Target, killer suppression protein HigA from bacteria: MYGSKMAGKLQQRLMELKAAICLDDISRRPPPRCHLMTGDRDGQLSVDLKHPYRLYFIPANDPIPKTDDGSLDWCKVTEIEIIEVFDPH

Starting nanobody (VHH), numbered sequentially along the chain: QVQLQESGGGLVQAGGSLRLSCAASERLSDRFAVGWFRQAPGREREFLAQIRLSNGKTYYAESVKDRTTISRDNAKNTVYLEMNNLNADDTGIYFCAAIEILTLGSGPYAEYWGQGTQVTVSS

Co-folded model of the target and the binder:
Amino acid sequence: MYGSKMAGKLQQRLMELKAAICLDDISRRPPPRCHLMTGDRDGQLSVDLKHPYRLYFIPANDPIPKTDDGSLDWCKVTEIEIIEVFDPH
Amino acid sequence: QVQLQESGGGLVQAGGSLRLSCAASERLSDRFAVGWFRQAPGREREFLAQIRLSNGKTYYAESVKDRTTISRDNAKNTVYLEMNNLNADDTGIYFCAAIEILTLGSGPYAEYWGQGTQVTVSS
Repeated sequence: MYGSKMAGKLQQRLMELKAAICLDDISRRPPPRCHLMTGDRDGQLSVDLKHPYRLYFIPANDPIPKTDDGSLDWCKVTEIEIIEVFDPH
Repeated sequence: QVQLQESGGGLVQAGGSLRLSCAASERLSDRFAVGWFRQAPGREREFLAQIRLSNGKTYYAESVKDRTTISRDNAKNTVYLEMNNLNADDTGIYFCAAIEILTLGSGPYAEYWGQGTQVTVSS
């Protein structure tokens, strides 16, 4: 499906996700740089793969965990739906 | 090993509609979401829509959200994509995929892809 170096980086990110207890365990700093998207991808999260590609996903917990202020509760996200690997430019 | 087969592609007139089917060779567990993707010539594959099998919740790409519906028939192990108001930019190969919900801290994760069905929109 993807190139060999991309597949290796994808597998590394999948291993990190599998080792986490919740989404808050995934580093928001490089190399993964996990963060919430805005605009057309509002509600999605991304992690970096091999530049410039990213892995996009959404929380799968039902209901989606929220803090009191309505923001995503990262410590309670324990399931995700993978959407795509994408080059944003 | 699950196999997915897309059907319903072909030639469609601009302004028309399509309905694609994604049939699974066996019943998928509720741990999967089934999604639709497409790839136009010379472009990267793009996400269109997905439906979670456990609860039927849907999620759509913003670019097609207003004219696209994903649905399922559990008795037939089949997921459908309907898209209206087609134009030439909708031409491409349409793929379905079953992608297991990833539980953080857990082992198994599977994804299965169909071979694709061609949709061609004529003006």

Every structure and effect described here is a computed prediction, plausible but never measured.

## Step 1: Y109K

With Y109K in the binder, predicted affinity for the target fell sharply. In CDR3, Y109 had rested against the target's L14 and I82, whereas the lysine variant could not be placed reliably. A flexible, charged side chain was probably a poor substitute for an aromatic ring on that hydrophobic patch.

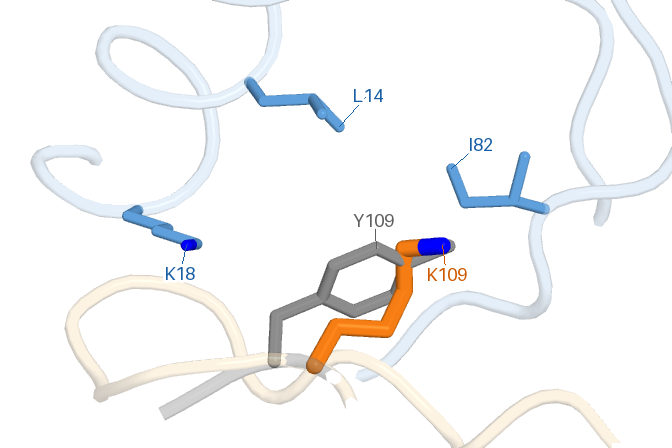
Y109K near target L14, K18 and I82, with the old side chain gray, the new one orange and target residues blue. The close-ups each come from a single predicted structure, whose polar contacts are dashed; the text follows the consensus of the predictions, so the two can differ.

## Step 2: L102W

Predicted affinity following L102W turned out lower. This CDR3 leucine had packed against target L17 and I80 while hydrogen bonding to I80, backbone to backbone. Tryptophan gave no dependable binding pose. It is hydrophobic too, but its broad, rigid ring may not have fitted the space.

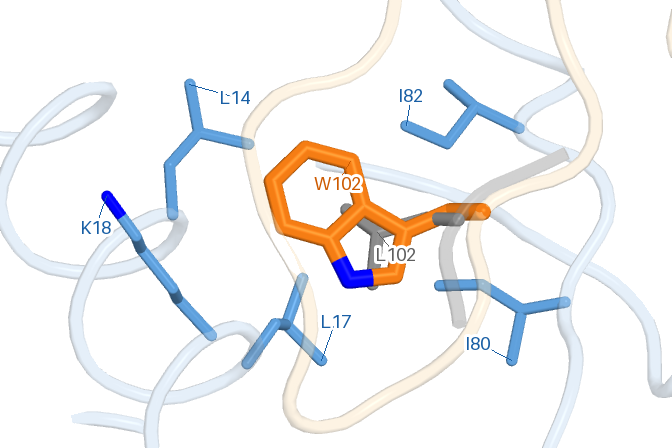
L102W near target L14, L17, K18, I80 and I82.

## Step 3: A33S, N55G, Y109H

The predicted binding verdict on A33S, N55G and Y109H together: worsened. Originally, A33 in CDR1 grazed target E81, N55 in CDR2 hydrogen bonded to target D62, and Y109 covered target L14 and I82. The variant's placement was uncertain. Removing the asparagine's amide or making the ring at 109 smaller and more polar could each have hurt.

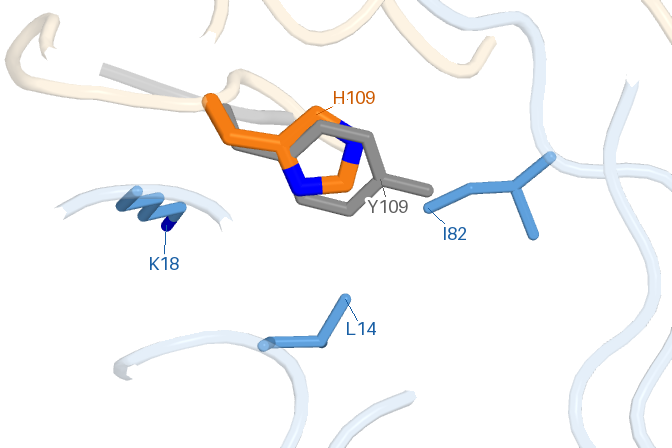
Y109H near target L14, K18 and I82.

## Step 4: L102G, S106R, G107E

The L102G, S106R, G107E variant looked, by prediction, like a much worse binder than the running best, and it had no convincing pose. Glycine removed the side chain that had met target L17 and I80. Further along CDR3, S106 had bonded to the backbone of target K18 and G107 had brushed that residue. Large charged groups may have crowded this stretch, though their effect could not be separated from the loss of leucine.

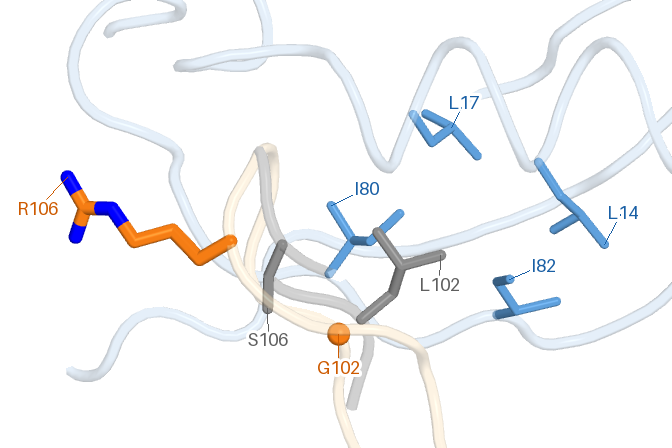
L102G and S106R with target L14, L17, I80 and I82.

## Step 5: R52G

In the R52G variant, the modelled association with the target was far weaker than in the running best. R52, in CDR2, had formed a salt bridge with target E81, lain against target A60 and hydrogen bonded to its backbone. Glycine offers neither the charge nor the reach for this, which probably explains why no reliable pose emerged.

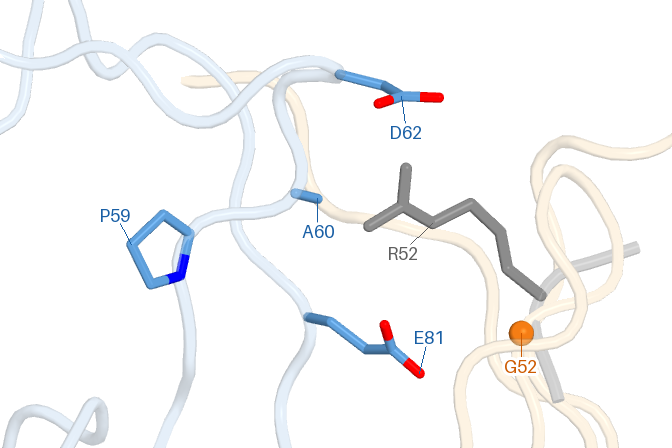
R52G near target P59, A60, D62 and E81.

## Step 6: R52N, L102G, G107R

With R52N, L102G and G107R, expected affinity dropped steeply, and the binder's position was unresolved. Asparagine is too short and too neutral to copy the arginine's salt bridge with target E81, and glycine again removed the packing on target L17 and I80. Any effect of arginine at 107, beside target K18, was obscured by these changes.

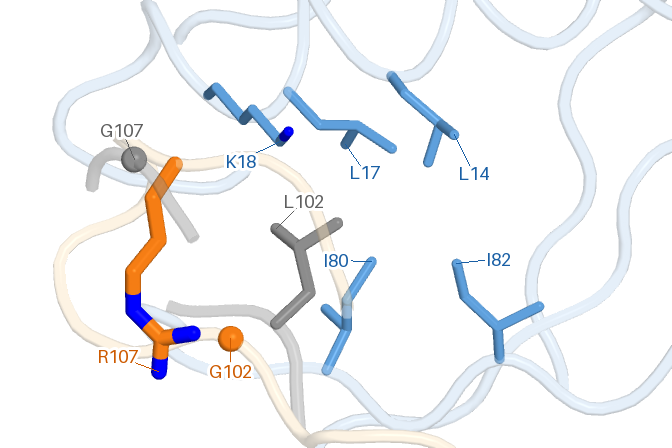
L102G and G107R, laid onto the earlier design's pose, with target L14, L17, K18, I80 and I82.

## Step 7: S106G

Predicted affinity following S106G turned out much higher. The backbone hydrogen bond to target K18 was present both before and after, so it did not need the serine side chain. Elsewhere, binder A33 settled against target E81, Q50 hydrogen bonded to that glutamate, and framework E44 packed against target Y53, while Y109 lost target L14.

Glycine tolerates backbone angles that other residues find costly, so it may have let CDR3 relax and the whole nanobody seat better. This variant became the running best.

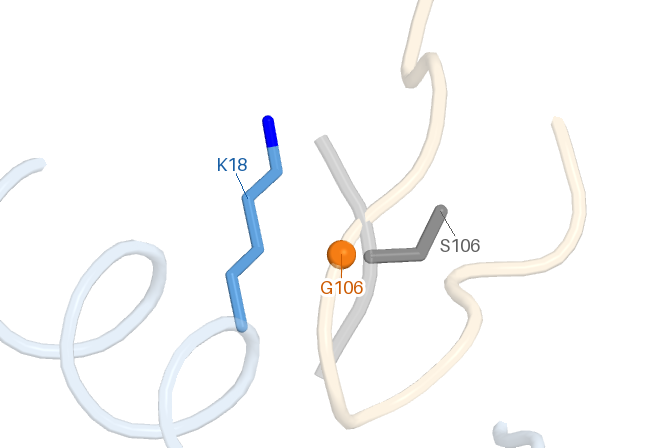
S106G beside target K18.

## Step 8: K57N, I101H, G105L

The computed verdict on K57N, I101H and G105L: greatly worsened, with no trustworthy pose. K57 in CDR2 had formed a salt bridge with target D62. In CDR3, I101 had lain across target A60, E79 and E81, and G105 had bonded to the backbones of target K18 and A20. The lost charge, the polar ring and the added bulk in the loop were all plausible causes.

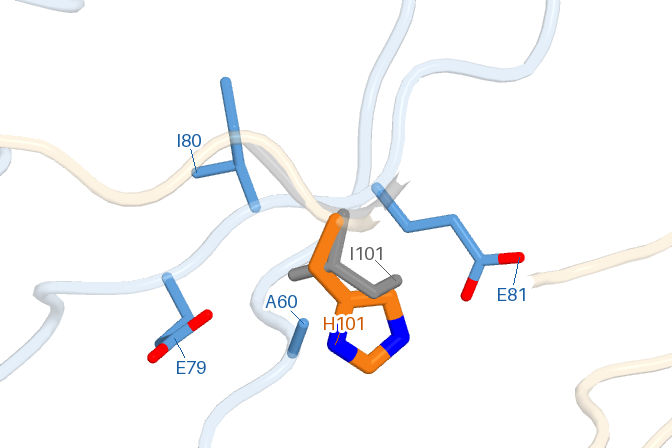
I101H near target A60, E79, I80 and E81.

## Step 9: L102G

The L102G variant looked like a far worse binder than the running best in the prediction, and could not be docked with confidence. Glycine can still make a backbone bond to target I80 in principle, but it cannot cover L17 and I80 as leucine did, and it loosens the chain. This mutation alone might therefore have accounted for steps 4 and 6.

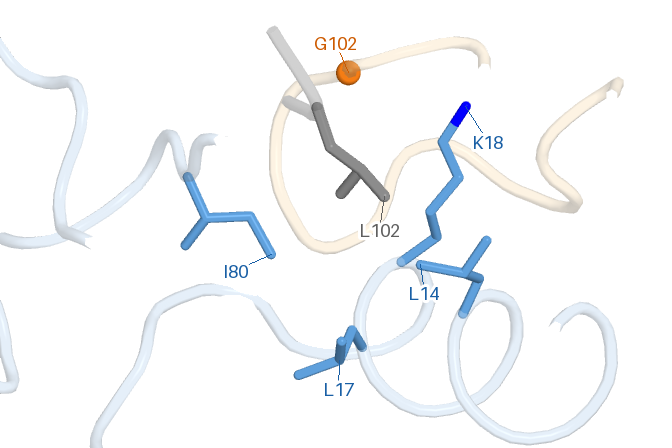
L102G near target L14, L17, K18 and I80.

## Step 10: Y59L, I99V, L104V

With Y59L, I99V and L104V, the modelled association was weaker than in the running best. In CDR2, Y59 had hydrogen bonded to target Q44 and packed against Q44, I58 and I83, of which leucine kept only I83. In CDR3, V104 preserved the backbone bond to target T78 but no longer reached L23 or E79, and position 99 remained a marginal contact. The smaller side chains probably covered too little surface, despite a new backbone bond from G105 to target L17.

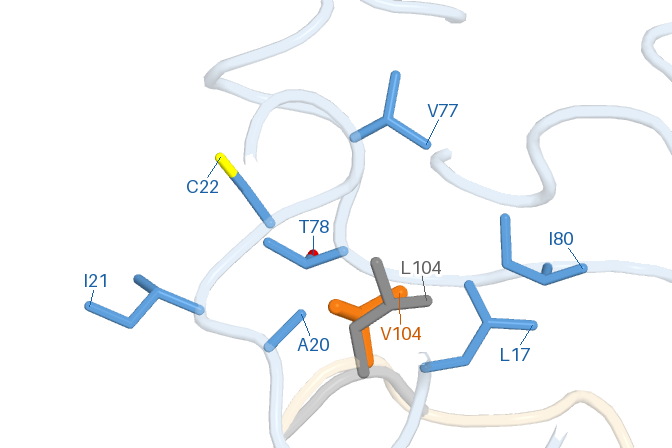
L104V near target L17, A20, I21, C22, T78 and I80.

## Step 11: N55D, Y59F, G105T

With N55D, Y59F and G105T, predicted affinity decreased sharply, leaving no credible pose. Aspartate put a negative charge where N55 had hydrogen bonded to the target's acidic D62. Phenylalanine lacked the hydroxyl for bonding to target Q44, and branched threonine may have strained the loop where G105 met target K18 and A20. No single mutation could be blamed.

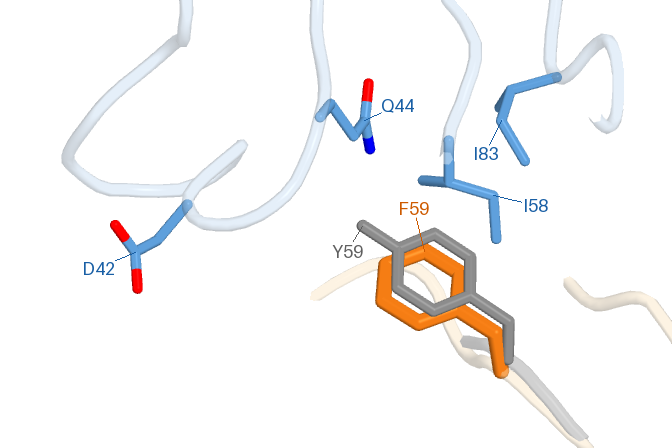
Y59F, laid onto the earlier design's pose, with target D42, Q44, I58 and I83.

## Step 12: R52I

Computed affinity following R52I turned out far lower. Isoleucine only skimmed target E81, with no salt bridge and no hold on target A60. Binder Q50 also let go of E81, and E44 lost its hydrogen bond to target Y53. Together with R52G, this suggested that the site needed arginine's charge and reach, and that hydrophobic bulk was no replacement.

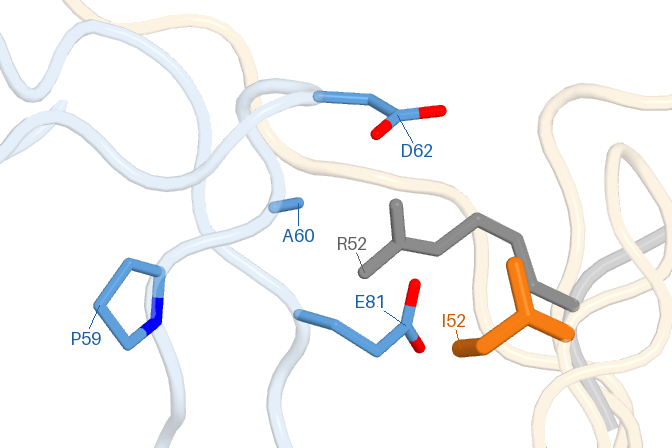
R52I near target P59, A60, D62 and E81.

## Step 13: N55L, G105S, Y109L

The predicted verdict on N55L, G105S and Y109L: worsened. Leucine at 55 could not hydrogen bond to target D62, and S105 kept the backbone bond to target A20 but lost the one to K18. L109 traded target I82 for L10 and Q11. Binder T103 gained a hydrogen bond to target E79, but the framework lost bonds to target Y53 and E84, so the rearrangement apparently cost more than it returned.

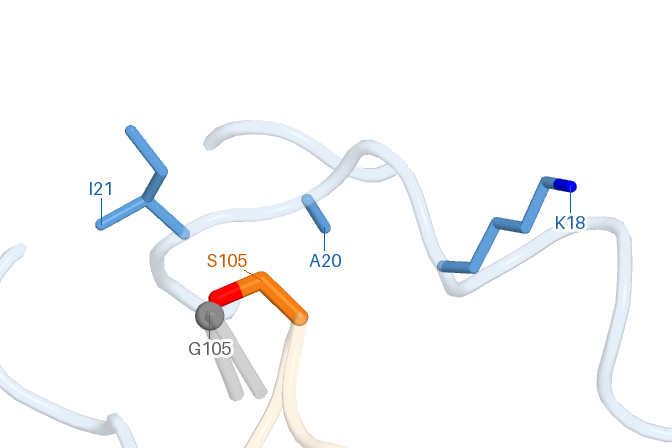
G105S near target K18, A20 and I21.

## Step 14: R52S, I99L, I101V

The R52S, I99L, I101V variant was predicted to be a much worse binder than the running best. Serine still hydrogen bonded to target E81, but the salt bridge and the contacts with target A60 were gone. V101 no longer reached E81, and L99, like the isoleucine before it, hardly met target I82. Given the single mutations at 52, losing arginine was the likeliest main cause.

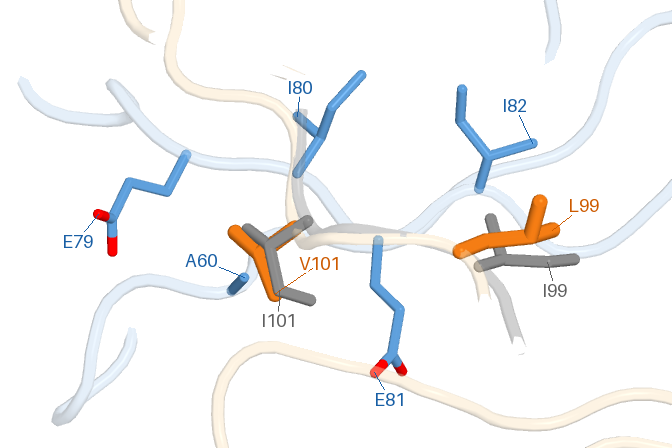
I101V and I99L with target A60, E79, I80, E81 and I82.

## Step 15: L102K

In the L102K variant, the computed association was weaker than in the running best. Lysine kept the backbone bond and packing with target I80 but lost L17. Some packing appeared elsewhere, while binder E44 came away from target Y53 and F86. Lysine's carbon chain seemed a partial stand-in for leucine, and the results with tryptophan, glycine and lysine all pointed to a medium-sized hydrophobic side chain here.

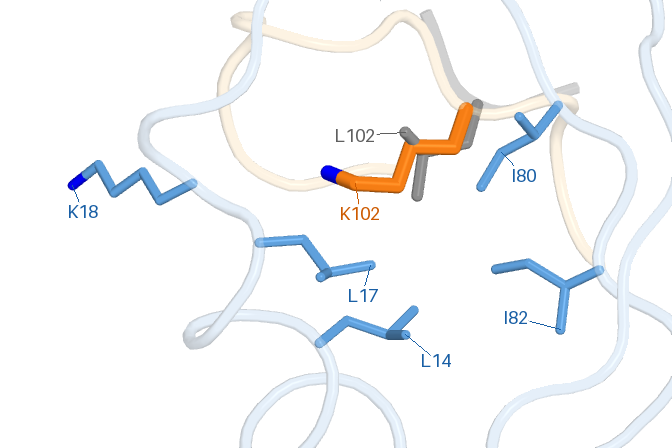
L102K near target L14, L17, K18, I80 and I82.

## Step 16: I99R, L104M, A110S

With I99R, L104M and A110S, predicted affinity increased. Where I99 had only grazed target I82, arginine packed against it and hydrogen bonded to the backbones of I82 and I83. M104 kept the backbone bond to target T78 and the packing on A20, C22, L23 and T78, exchanging E79 and I80 for L17 and I21. Position 110 made no lasting contact before or after, and framework F47 lost its bond to target E84.

Arginine suits the exposed carbonyls of a strand, and flexible methionine can mould itself to an uneven hydrophobic surface. Either may have helped, but neither was tested alone. All three mutations were carried into the new running best.

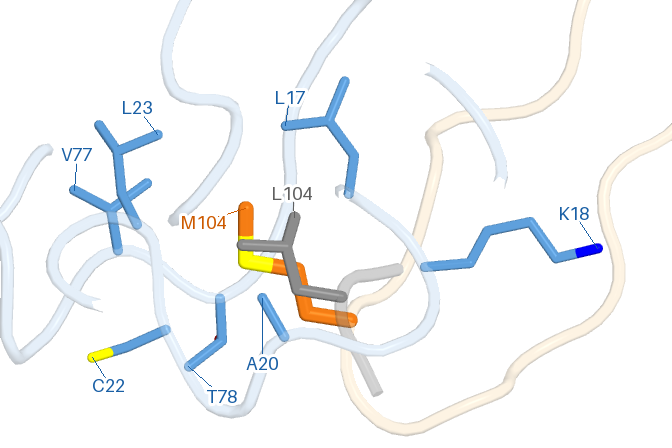
L104M near target L17, K18, A20, C22, L23 and T78.

## Step 17: M104T, G107M, Y109V

Expected affinity following M104T, G107M and Y109V turned out much lower. Threonine gained a hydrogen bond to the backbone of target I21 but gave up L17, C22 and L23. V109 lost the tyrosine's packing on target K18 and I82, and M107 touched K18 as lightly as glycine had. Binder G105 and G106 also lost backbone bonds to target A20 and K18, respectively. CDR3 seemed to have loosened, and renewed bonds from N55 and K57 to target D62 did not compensate.

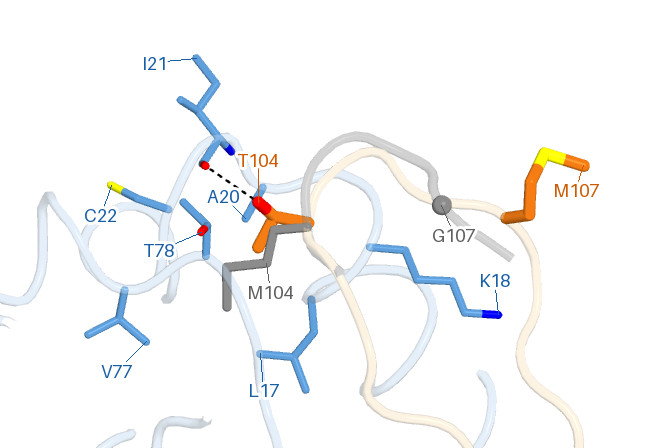
M104T and G107M with target L17, K18, A20, I21, C22 and T78.

## Step 18: N55H

The predicted verdict on N55H: steady. In the running best, N55 was only just touching target D62, and histidine made no persistent contact. There was apparently little to lose here, although binder E44 dropped its hydrogen bond to target Y53. The mutation was not kept.

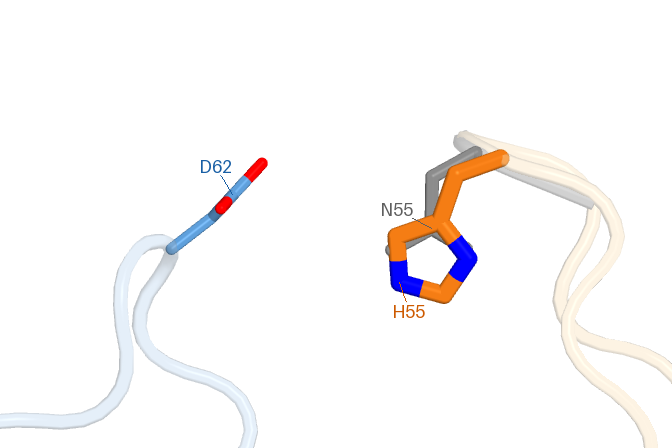
N55H near target D62.

## Step 19: R31K

The R31K variant looked like neither a better nor a worse binder than the running best in the prediction. Lysine did not maintain the CDR1 arginine's salt bridge with target E79. That bridge may have been worth little, or its loss was offset as F47 regained target E84 and Y109 regained target L14. The contacts did not settle which, and R31 stayed.

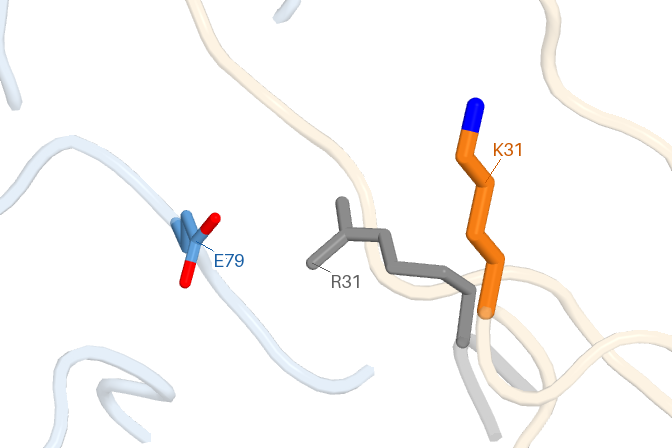
R31K near target E79.

## The final design

The best design overall came from step 16 and carried I99R, L104M, S106G and A110S. It had a confidently modelled interface and was predicted to bind far better than the starting nanobody.

Final sequence: QVQLQESGGGLVQAGGSLRLSCAASERLSDRFAVGWFRQAPGREREFLAQIRLSNGKTYYAESVKDRTTISRDNAKNTVYLEMNNLNADDTGIYFCAAREILTMGGGPYSEYWGQGTQVTVSS

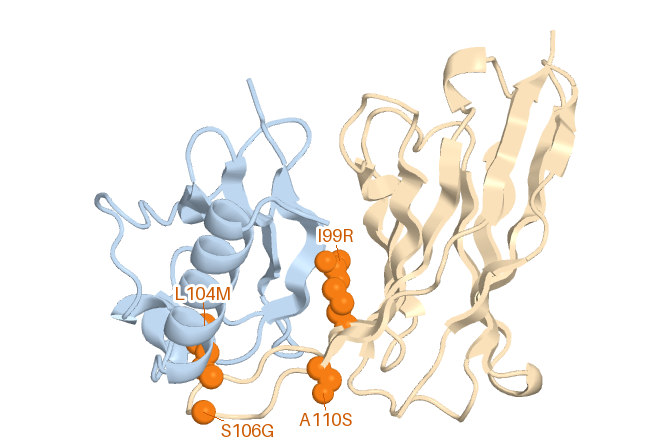
The whole final complex, with the target pale blue, the binder pale orange and side chains that differ from the start as orange spheres.

## What this target wants

The predictions favored a CDR3 that lay along the target's T78 to I83 stretch and reached across to L17 through L23, combining backbone hydrogen bonds with hydrophobic packing. On the binder, that meant leucine at 102 and glycine at 106, both supported by single mutations. Tyrosine at 109 did better than lysine, probably by covering target I82. Methionine at 104, arginine at 99, isoleucine at 101, glycine at 105 and tyrosine at 59 also appeared suitable, though they were only varied in combinations.

Outside CDR3, the clearest preference was for arginine at binder position 52, spanning target E81 and A60. Positions 31 and 55 each tolerated a conservative change without predicted benefit. The predictions argued against replacing R52, against glycine, tryptophan or lysine at 102, and, less directly, against shortening the side chain at 104 or adding bulk to the glycine-rich stretch from 105 to 107.